# Mutating a nanobody against Bacteroidia dihydrofolate reductase

The target is dihydrofolate reductase from Bacteroidia: MHISIIVVIDKKGGIGFSGDQLAYISGDLKRFKQLTTGHPIVMGRKTYESLPNGALPNRRNIVLTRNPQLTCNGCEMARTIEDVLDKCRKEQELFVIGGGEVYDIFMPVATRIYFTHIHHKFDDVDTWFPEIKRDDWNSVMMEGPFTDPKTNLQFSYETVERK

The starting nanobody, numbered sequentially along its chain: EVQLVESGGGLVQPGGSLRLSCAASGFTFSGATMSWVRQAPGKGLEWVATIFRGVDATDYVDSVKGRFTISRDNAKKSLYLQMNSLRAEDTAVYYCAKIHATLPETYIAYRGQGTLVTVSS

The predicted pose of the binder on its target:
Amino acid sequence: MHISIIVVIDKKGGIGFSGDQLAYISGDLKRFKQLTTGHPIVMGRKTYESLPNGALPNRRNIVLTRNPQLTCNGCEMARTIEDVLDKCRKEQELFVIGGGEVYDIFMPVATRIYFTHIHHKFDDVDTWFPEIKRDDWNSVMMEGPFTDPKTNLQFSYETVERK
Amino acid sequence: EVQLVESGGGLVQPGGSLRLSCAASGFTFSGATMSWVRQAPGKGLEWVATIFRGVDATDYVDSVKGRFTISRDNAKKSLYLQMNSLRAEDTAVYYCAKIHATLPETYIAYRGQGTLVTVSS
């Protein structure tokens, strides 16, 4: 099973501000849907609560939280990383979709990272992606640069796999 | 608490102009993507314009391009919509909206009570 982190990151490692992603890029949202559809996704409580329609369709939704009282419609609750991995024992790929604490928890066991690199440094950032040692990872795909027609942001896709 | 308070609506003749204002509080205004949306009588919500966080970019629905201008003043925590060459079809309640961009979708996280714009002879 691949444990895959999927993340949108700016030039300084920023991933969010006040519970929002730093930018909306429609091409990236299509890619996210294509990659994650048919696979389990794991997220933190705040990320789940930010979803306007609750659990994402056509995917097994897992919410990682220490709160045993938390419940959600259309999702599975897990308290530990071991609980998540056990729930996904028969799956081909698990996607770690955030937020920052969940990225930190899964980074030691992640085998793949799907980056969207935004070629911009945002001023308002309060959440950062964990620093990785590039010597531990192979870049196996690069696509871009692309330009988003609405924002004029440049971005690229990169997939890395752990050595 | 997030609050958005619209003002500046009213009755105007076709071809006239109005400027809508939205006073924002309860969040870091400069770090937010903001939109105007409108609802004509008996219709659903229609997106009108967006001003994006962190970049010098705006976007408009085709029907208002060249007539409407979205702008913001981060020091005053205010969002504006300058509406020129108004048409009867612009008659609607206009809402200021804070946009949330997370995962596969964007959506309206908060909106105000709205301000009525009536374009009539």

All structures and binding effects here are computational predictions, with nothing measured experimentally.

## Ser30Asp + Gly31Asp + Val55Ile

This mutant's predicted affinity is far lower than that of the starting design, our first baseline. Originally, Ser30 hydrogen-bonds to target Asp124, Gly31 lies near the same acid, and Val55 rests against target His120 and Leu153. The mutant cannot be placed reliably on the target. Repulsion between Asp124 and the new carboxylates is plausible, though Ile55 may also contribute.

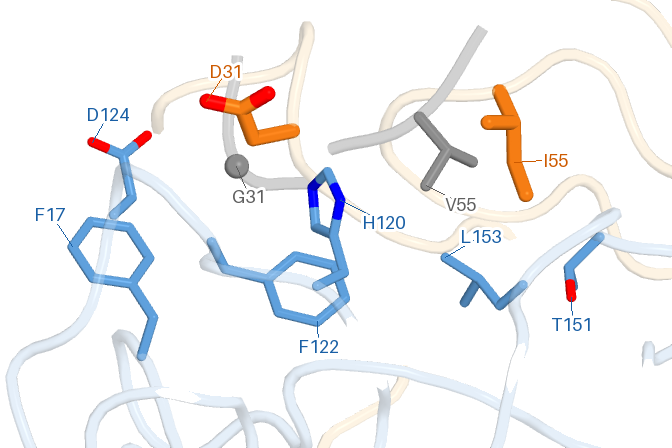
Val55Ile and Gly31Asp, with old side chains gray, new ones orange, and target residues including Phe17, His120, Asp124 and Leu153 blue. The close-ups each come from a single predicted structure, whose polar contacts are dashed; only those that persist from model to model count as bonds in the text.

## Ser30Tyr + Asp59Asn + Thr102Phe

Predicted recognition of the target is much poorer than in the baseline. There, Ser30 bonds to target Asp124, Asp59 meets target Lys150, and Thr102 touches target Ser50. With no trustworthy model of the new complex, crowding by the two rings and loss of the negative charge are both only guesses.

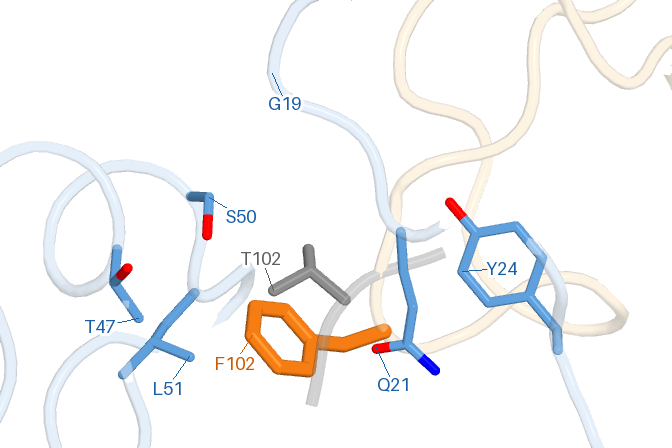
Thr102Phe among target Gln21, Thr47, Ser50 and Leu51.

## Ala101Ile + Thr106Ile

When this pair enters the baseline, predicted binding improves greatly. Ala101 offers only a backbone hydrogen bond to target Gln21. Ile101 keeps it and adds side-chain contact with target Gln21, Ala23 and Tyr24, while Ile106 meets Tyr24 as the threonine does. More nonpolar surface against this loop probably explains the gain. Both mutations carry forward.

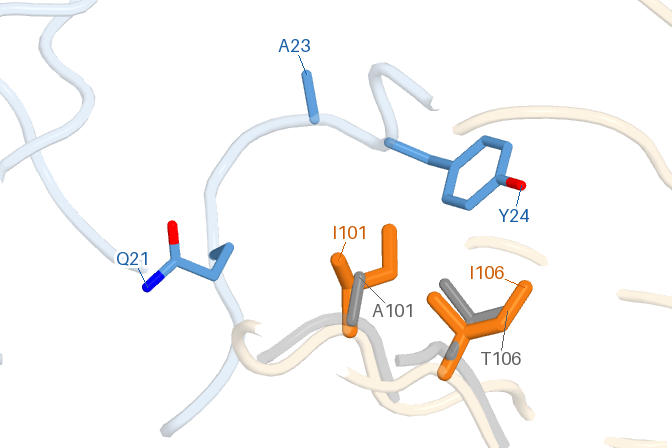
Ala101Ile and Thr106Ile beside target Gln21, Ala23 and Tyr24.

## Arg53Phe + Ile106Phe

This mutant is predicted to perform far worse than the baseline. Arg53 hydrogen-bonds to the target backbone at Leu22 and Asp124, which a phenyl ring cannot do. Ile106 lies against target Tyr24, where a ring may fit poorly. The mutant's placement is too uncertain to check either idea.

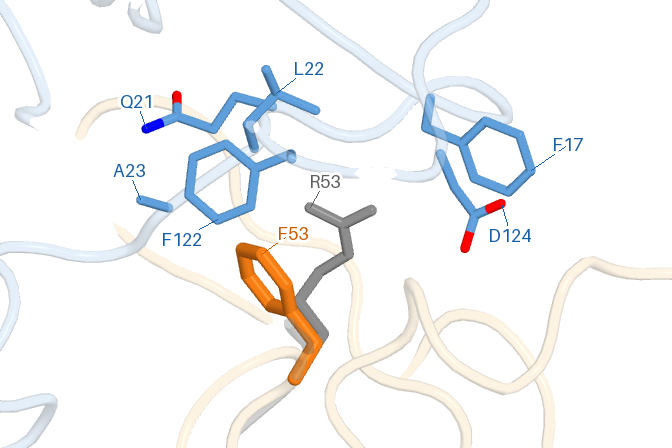
Arg53Phe with target Phe17, Leu22, Phe122 and Asp124.

## His100Asn + Ile101Phe

With these mutations, the nanobody is expected to bind about as before. Asn100 still touches target Asp20 but lacks histidine's hydrogen bond to it and its contact with target Ser50. Phe101 covers target Ala23 and Tyr24, losing side-chain contact with Gln21 while its backbone gains a bond to Asp20. Gains and losses may cancel, and the baseline stays.

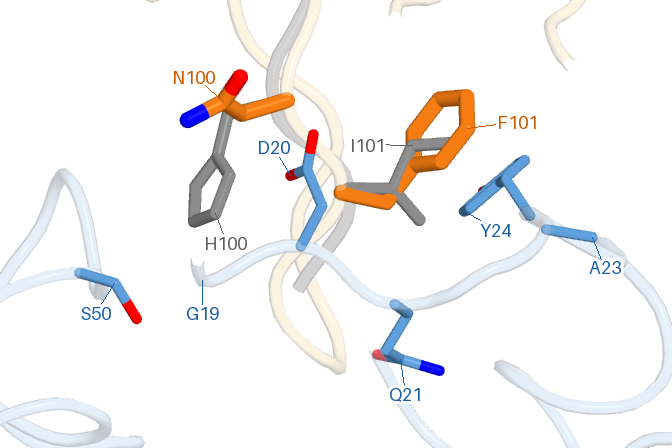
Ile101Phe and His100Asn near target Asp20, Gln21, Tyr24 and Ser50.

## Gly31Asn + Asp59Gln

Computed affinity declines sharply. In this baseline, Asp59 forms a salt bridge with target Lys150, and Gly31 grazes target Phe17 and Asp124. Glutamine removes the charge, and asparagine may need room that glycine does not, but no dependable binding geometry emerges to separate these effects.

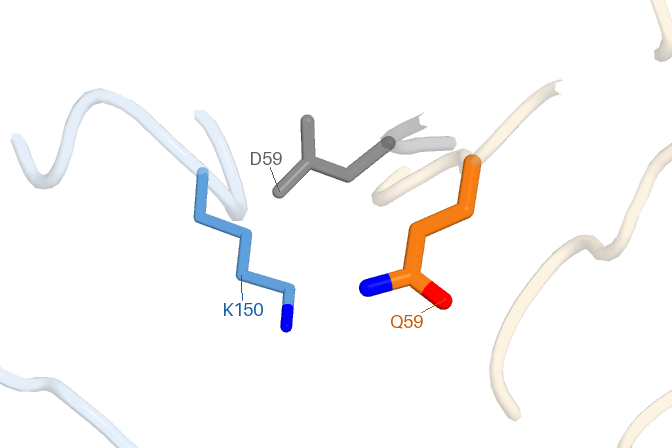
Asp59Gln beside target Lys150.

## Ile101Gly + Ile108Ser

Modelled affinity is far below the baseline's. Gly101 makes backbone bonds to target Asp20 and Gln21, but isoleucine's packing against target Gln21, Ala23 and Tyr24 is gone. Ser108 reaches target Pro52, whereas Ile108 has no lasting contact, and other CDR3 contacts rearrange. The result suggests that backbone bonds at 101 cannot replace a side chain.

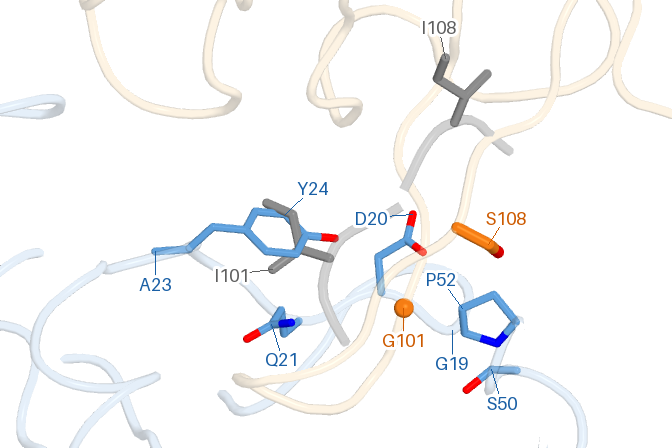
Ile101Gly and Ile108Ser with target Gln21, Ala23, Tyr24 and Pro52.

## His100Arg + Pro104Gly

Predicted recognition improves over the baseline. Arg100 replaces histidine's hydrogen bond to target Asp20 with a salt bridge. Gly104 gives up proline's contacts with target Phe32 and Leu56 and bonds through its backbone to target Gln21.

Next door, binder Leu103 now reaches target Leu51 and Ile97, and binder Glu105 shifts from target Pro52 to Leu29. Both charge pairing and a more flexible loop could be helping. This mutant becomes the baseline.

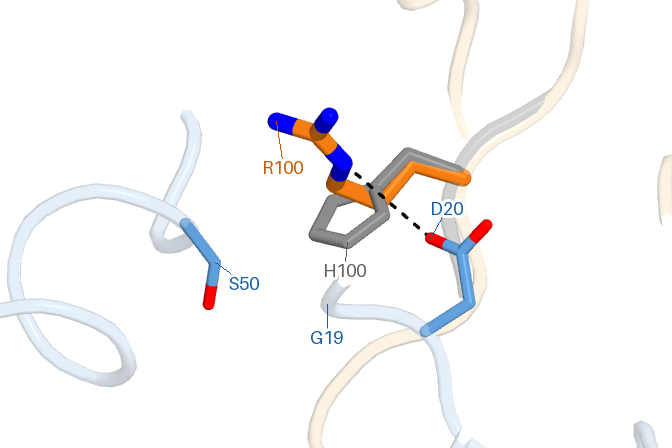
His100Arg with target Gly19, Asp20 and Ser50.

## Gly31Glu + Thr58Trp + Ile101His

Introducing these mutations greatly weakens predicted binding. Glu31 presses against target Phe17 and Asp124, bringing its charge close to both Asp123 and Asp124, and binder Ser30 loses its hydrogen bond there. His101 retains packing with target Tyr24 but not Gln21 or Ala23. Position 58 remains peripheral, so repulsion and reduced packing are the likelier causes.

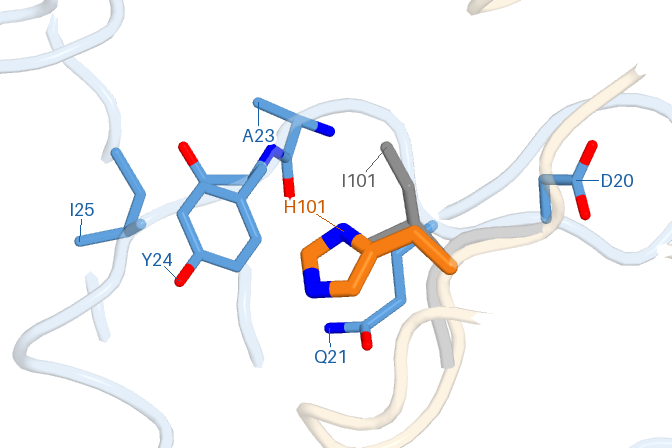
Ile101His beside target Asp20, Gln21, Ala23 and Tyr24.

## Thr58Ser + Ile99Met + Glu105Met

Against the target, this mutant is predicted to outperform the baseline. Met105 keeps glutamate's contact with target Leu29 and adds Pro52, and an uncharged, flexible chain plausibly suits these nonpolar partners better. Positions 58 and 99 only brush target Lys150 and Asp20, respectively, before and after. The mutant does not separate their contributions, and all three carry forward.

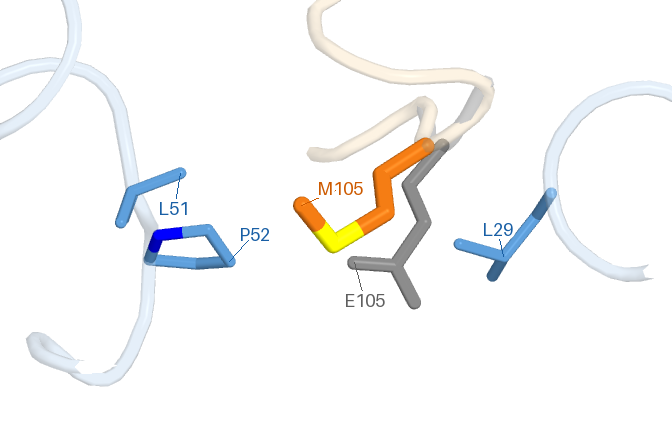
Glu105Met with target Leu29, Leu51 and Pro52.

## Ile101Phe + Leu103Met + Gly104Phe

The nanobody is now expected to bind much less readily. Phe101 spreads along target residues 21 to 24. Met103 keeps target Phe32 but trades Leu51 and Ile97 for Ile6. Phe104 takes over the two vacated contacts and loses glycine's bond to target Gln21.

Binder Thr102 also lets go of target Ser50, and binder Met105 of target Leu29. The added bulk seems to displace its neighbours.

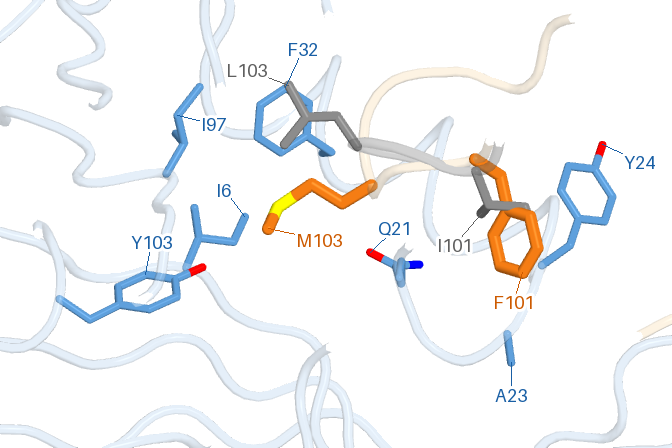
Leu103Met and Ile101Phe with target Ile6, Tyr24, Phe32 and Ile97.

## Met99Ile + Ile101Phe

Predicted affinity declines. Either residue at 99 makes only glancing contact with target Asp20. Phe101 preserves the backbone bonds and covers target Ala23 and Tyr24, but lacks isoleucine's packing against Gln21. That may matter, although Phe101 is tolerated earlier alongside Asn100, and position 99 could have an effect the contacts do not show.

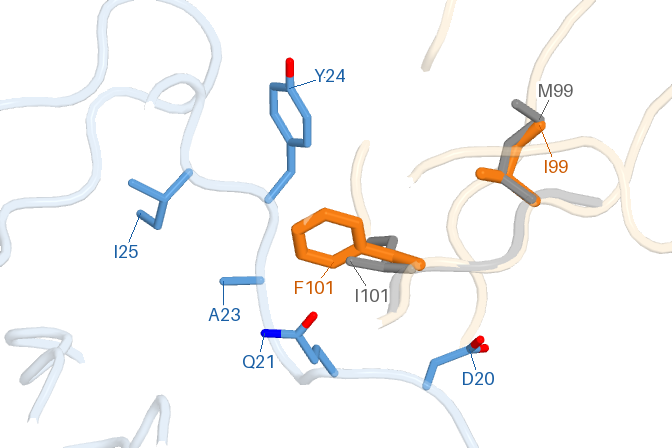
Ile101Phe and Met99Ile near target Asp20, Gln21, Ala23 and Tyr24.

## Ala57Gln + Leu103Asn + Gly104Leu

Computed affinity is much lower than the baseline's. Gln57 extends from target Thr151 to Asn152. Asn103 hydrogen-bonds to target Gln21 and the Ile97 backbone but loses leucine's packing with Leu51 and Ile97. Leu104 touches target Phe32 and Leu56 instead of bonding to Gln21. An amide in hydrophobic surroundings and the loss of glycine probably outweigh the new contacts.

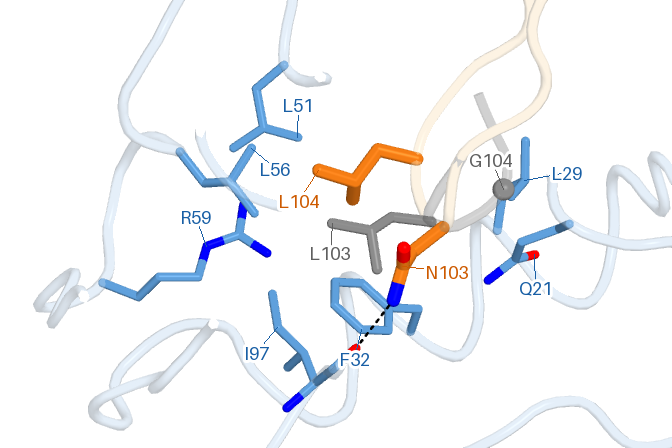
Leu103Asn and Gly104Leu among target Gln21, Phe32, Leu51, Leu56 and Ile97.

## Gly31Tyr + Arg53Lys + Ala57Ile

Modelled recognition is far poorer than in the baseline. Lys53 merely skims target Phe122, losing arginine's bonds to the Leu22 and Asp124 backbone. This suggests that the branched guanidinium group matters beyond its charge.

Tyr31 meets target Asp124, and Ile57 adds target Asn152. Either could also be disruptive, since binder Ser30 and Gly54 lose their hydrogen bonds and binder Asp59 its packing against target Lys150.

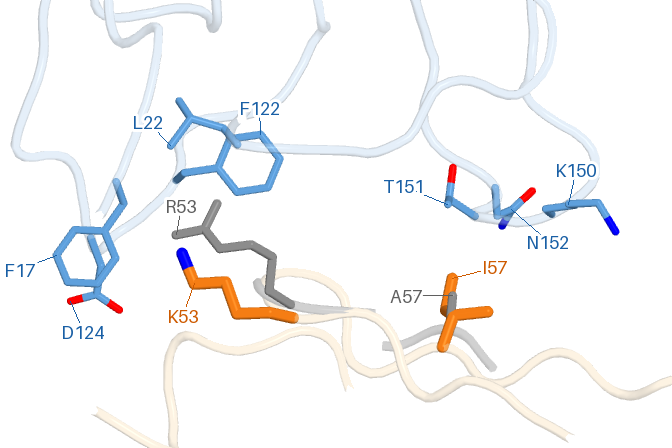
Arg53Lys and Ala57Ile with target Leu22, Phe122, Asp124, Thr151 and Asn152.

## Ile101Met + Gly104Pro

Putting this pair into the baseline weakens predicted binding. Met101 keeps the backbone bonds but loses packing against target Gln21. Pro104 touches target Asp28, Leu29 and Phe32, while glycine's bond to Gln21 disappears and binder Met105 leaves Leu29. Proline has a restricted backbone and no amide hydrogen, which may suit this turn poorly.

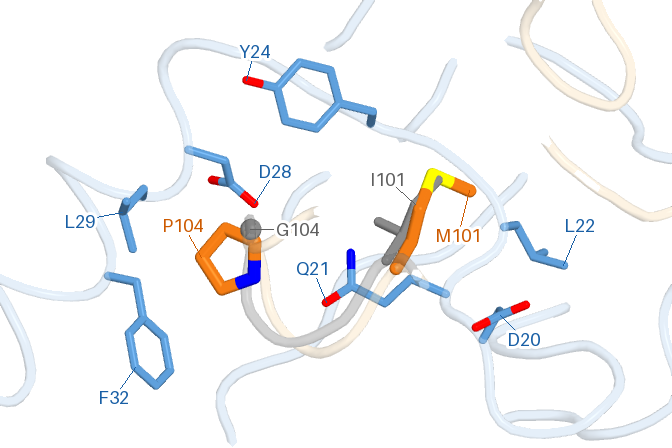
Ile101Met and Gly104Pro with target Gln21, Tyr24, Asp28, Leu29 and Phe32.

## Gly104Pro + Ile106Thr

This mutant performs far worse than the baseline in the predictions. Pro104 again lacks the bond to target Gln21, this time lying against Leu51 and Leu56. Binder Leu103 loses target Leu51, and binder Met105 loses target Leu29. Thr106 still touches target Tyr24, so any cost there presumably reflects its smaller, more polar surface.

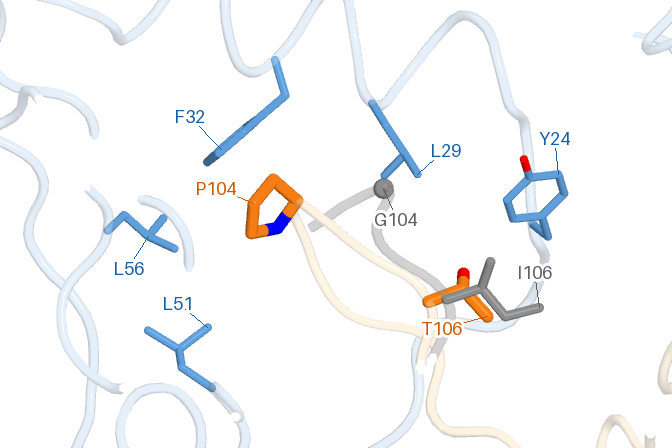
Gly104Pro and Ile106Thr, with the old binder laid onto the new pose, near target Tyr24, Leu29, Leu51 and Leu56.

## Gly104Pro + Met105Glu

With this pair, the nanobody is expected to bind less readily. Pro104 exchanges the bond to target Gln21 for contact with Leu29, and Glu105 keeps only target Pro52. Binder Gly31 gains a backbone bond to target Asp124, but binder Lys98 loses its salt bridge to target Asp20, and binder Ile101 and Leu103 lose some packing. The cost appears to spread along CDR3.

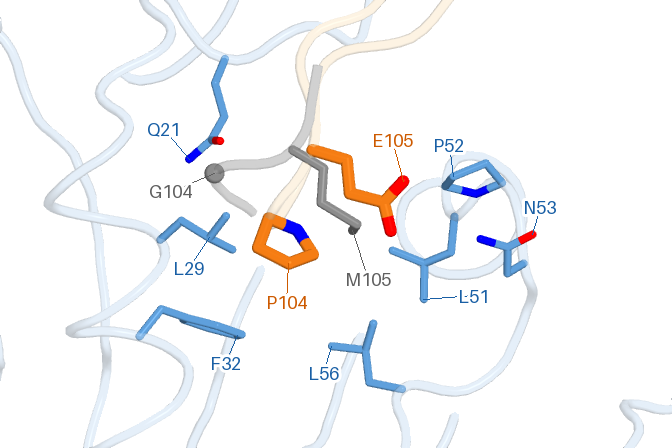
Gly104Pro and Met105Glu with target Gln21, Leu29 and Pro52.

## Arg100Asn + Ile101Phe

Modelled affinity declines. Asn100 touches target Asp20 without arginine's salt bridge, and Phe101 lacks isoleucine's packing against target Gln21. The same two residues are neutral when they replace histidine and isoleucine, which hints that arginine's charge is useful, although the surrounding loop also differs.

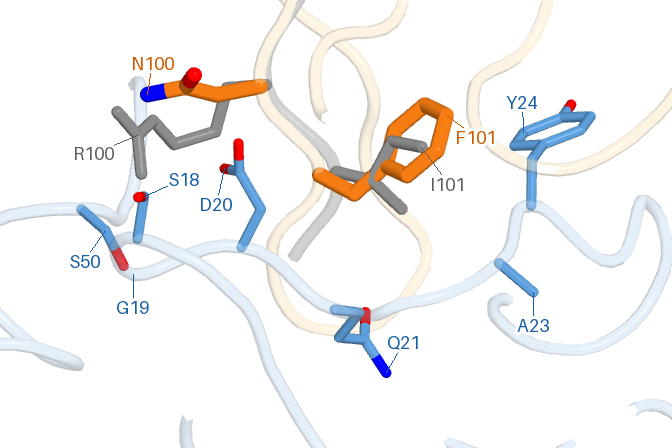
Ile101Phe and Arg100Asn near target Asp20, Gln21, Ala23 and Tyr24.

## What this target wants from a binder

The best design carries Thr58Ser + Ile99Met + His100Arg + Ala101Ile + Pro104Gly + Glu105Met + Thr106Ile and is predicted to bind far better than the start.

Its sequence: EVQLVESGGGLVQPGGSLRLSCAASGFTFSGATMSWVRQAPGKGLEWVATIFRGVDASDYVDSVKGRFTISRDNAKKSLYLQMNSLRAEDTAVYYCAKMRITLGMIYIAYRGQGTLVTVSS

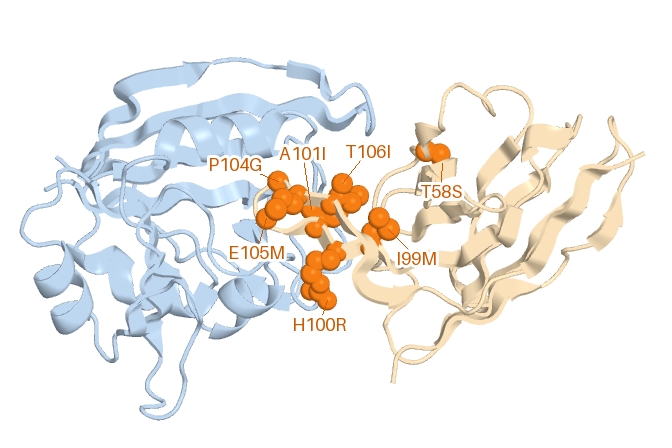
The whole final complex, with the target pale blue, the binder pale orange and side chains that differ from the start as orange spheres.

The predictions favor a CDR3 that combines positive charge with well-fitted aliphatic side chains. Lys98 and Arg100 pair with target Asp20. Ile101 and Ile106 cover target Tyr24, Leu103 reaches target Phe32, Leu51 and Ile97, and Met105 spans target Leu29 and Pro52. Gly104 bonds through its backbone to target Gln21, while Thr102 and Tyr107 hydrogen-bond at target Ser50.

Outside CDR3, they favor keeping Arg53 for the target backbone, Ser30 and a small Gly31 beside target Asp124, and Asp59 opposite target Lys150. Binder Thr28, Phe52, Val55 and Ala57 supply further packing.

They disfavor acids at binder positions 30 and 31, replacing Arg53, glycine or histidine at 101, a polar residue at 103, and proline or bulk at 104. Because every mutant combines mutations, each single-position preference remains an inference.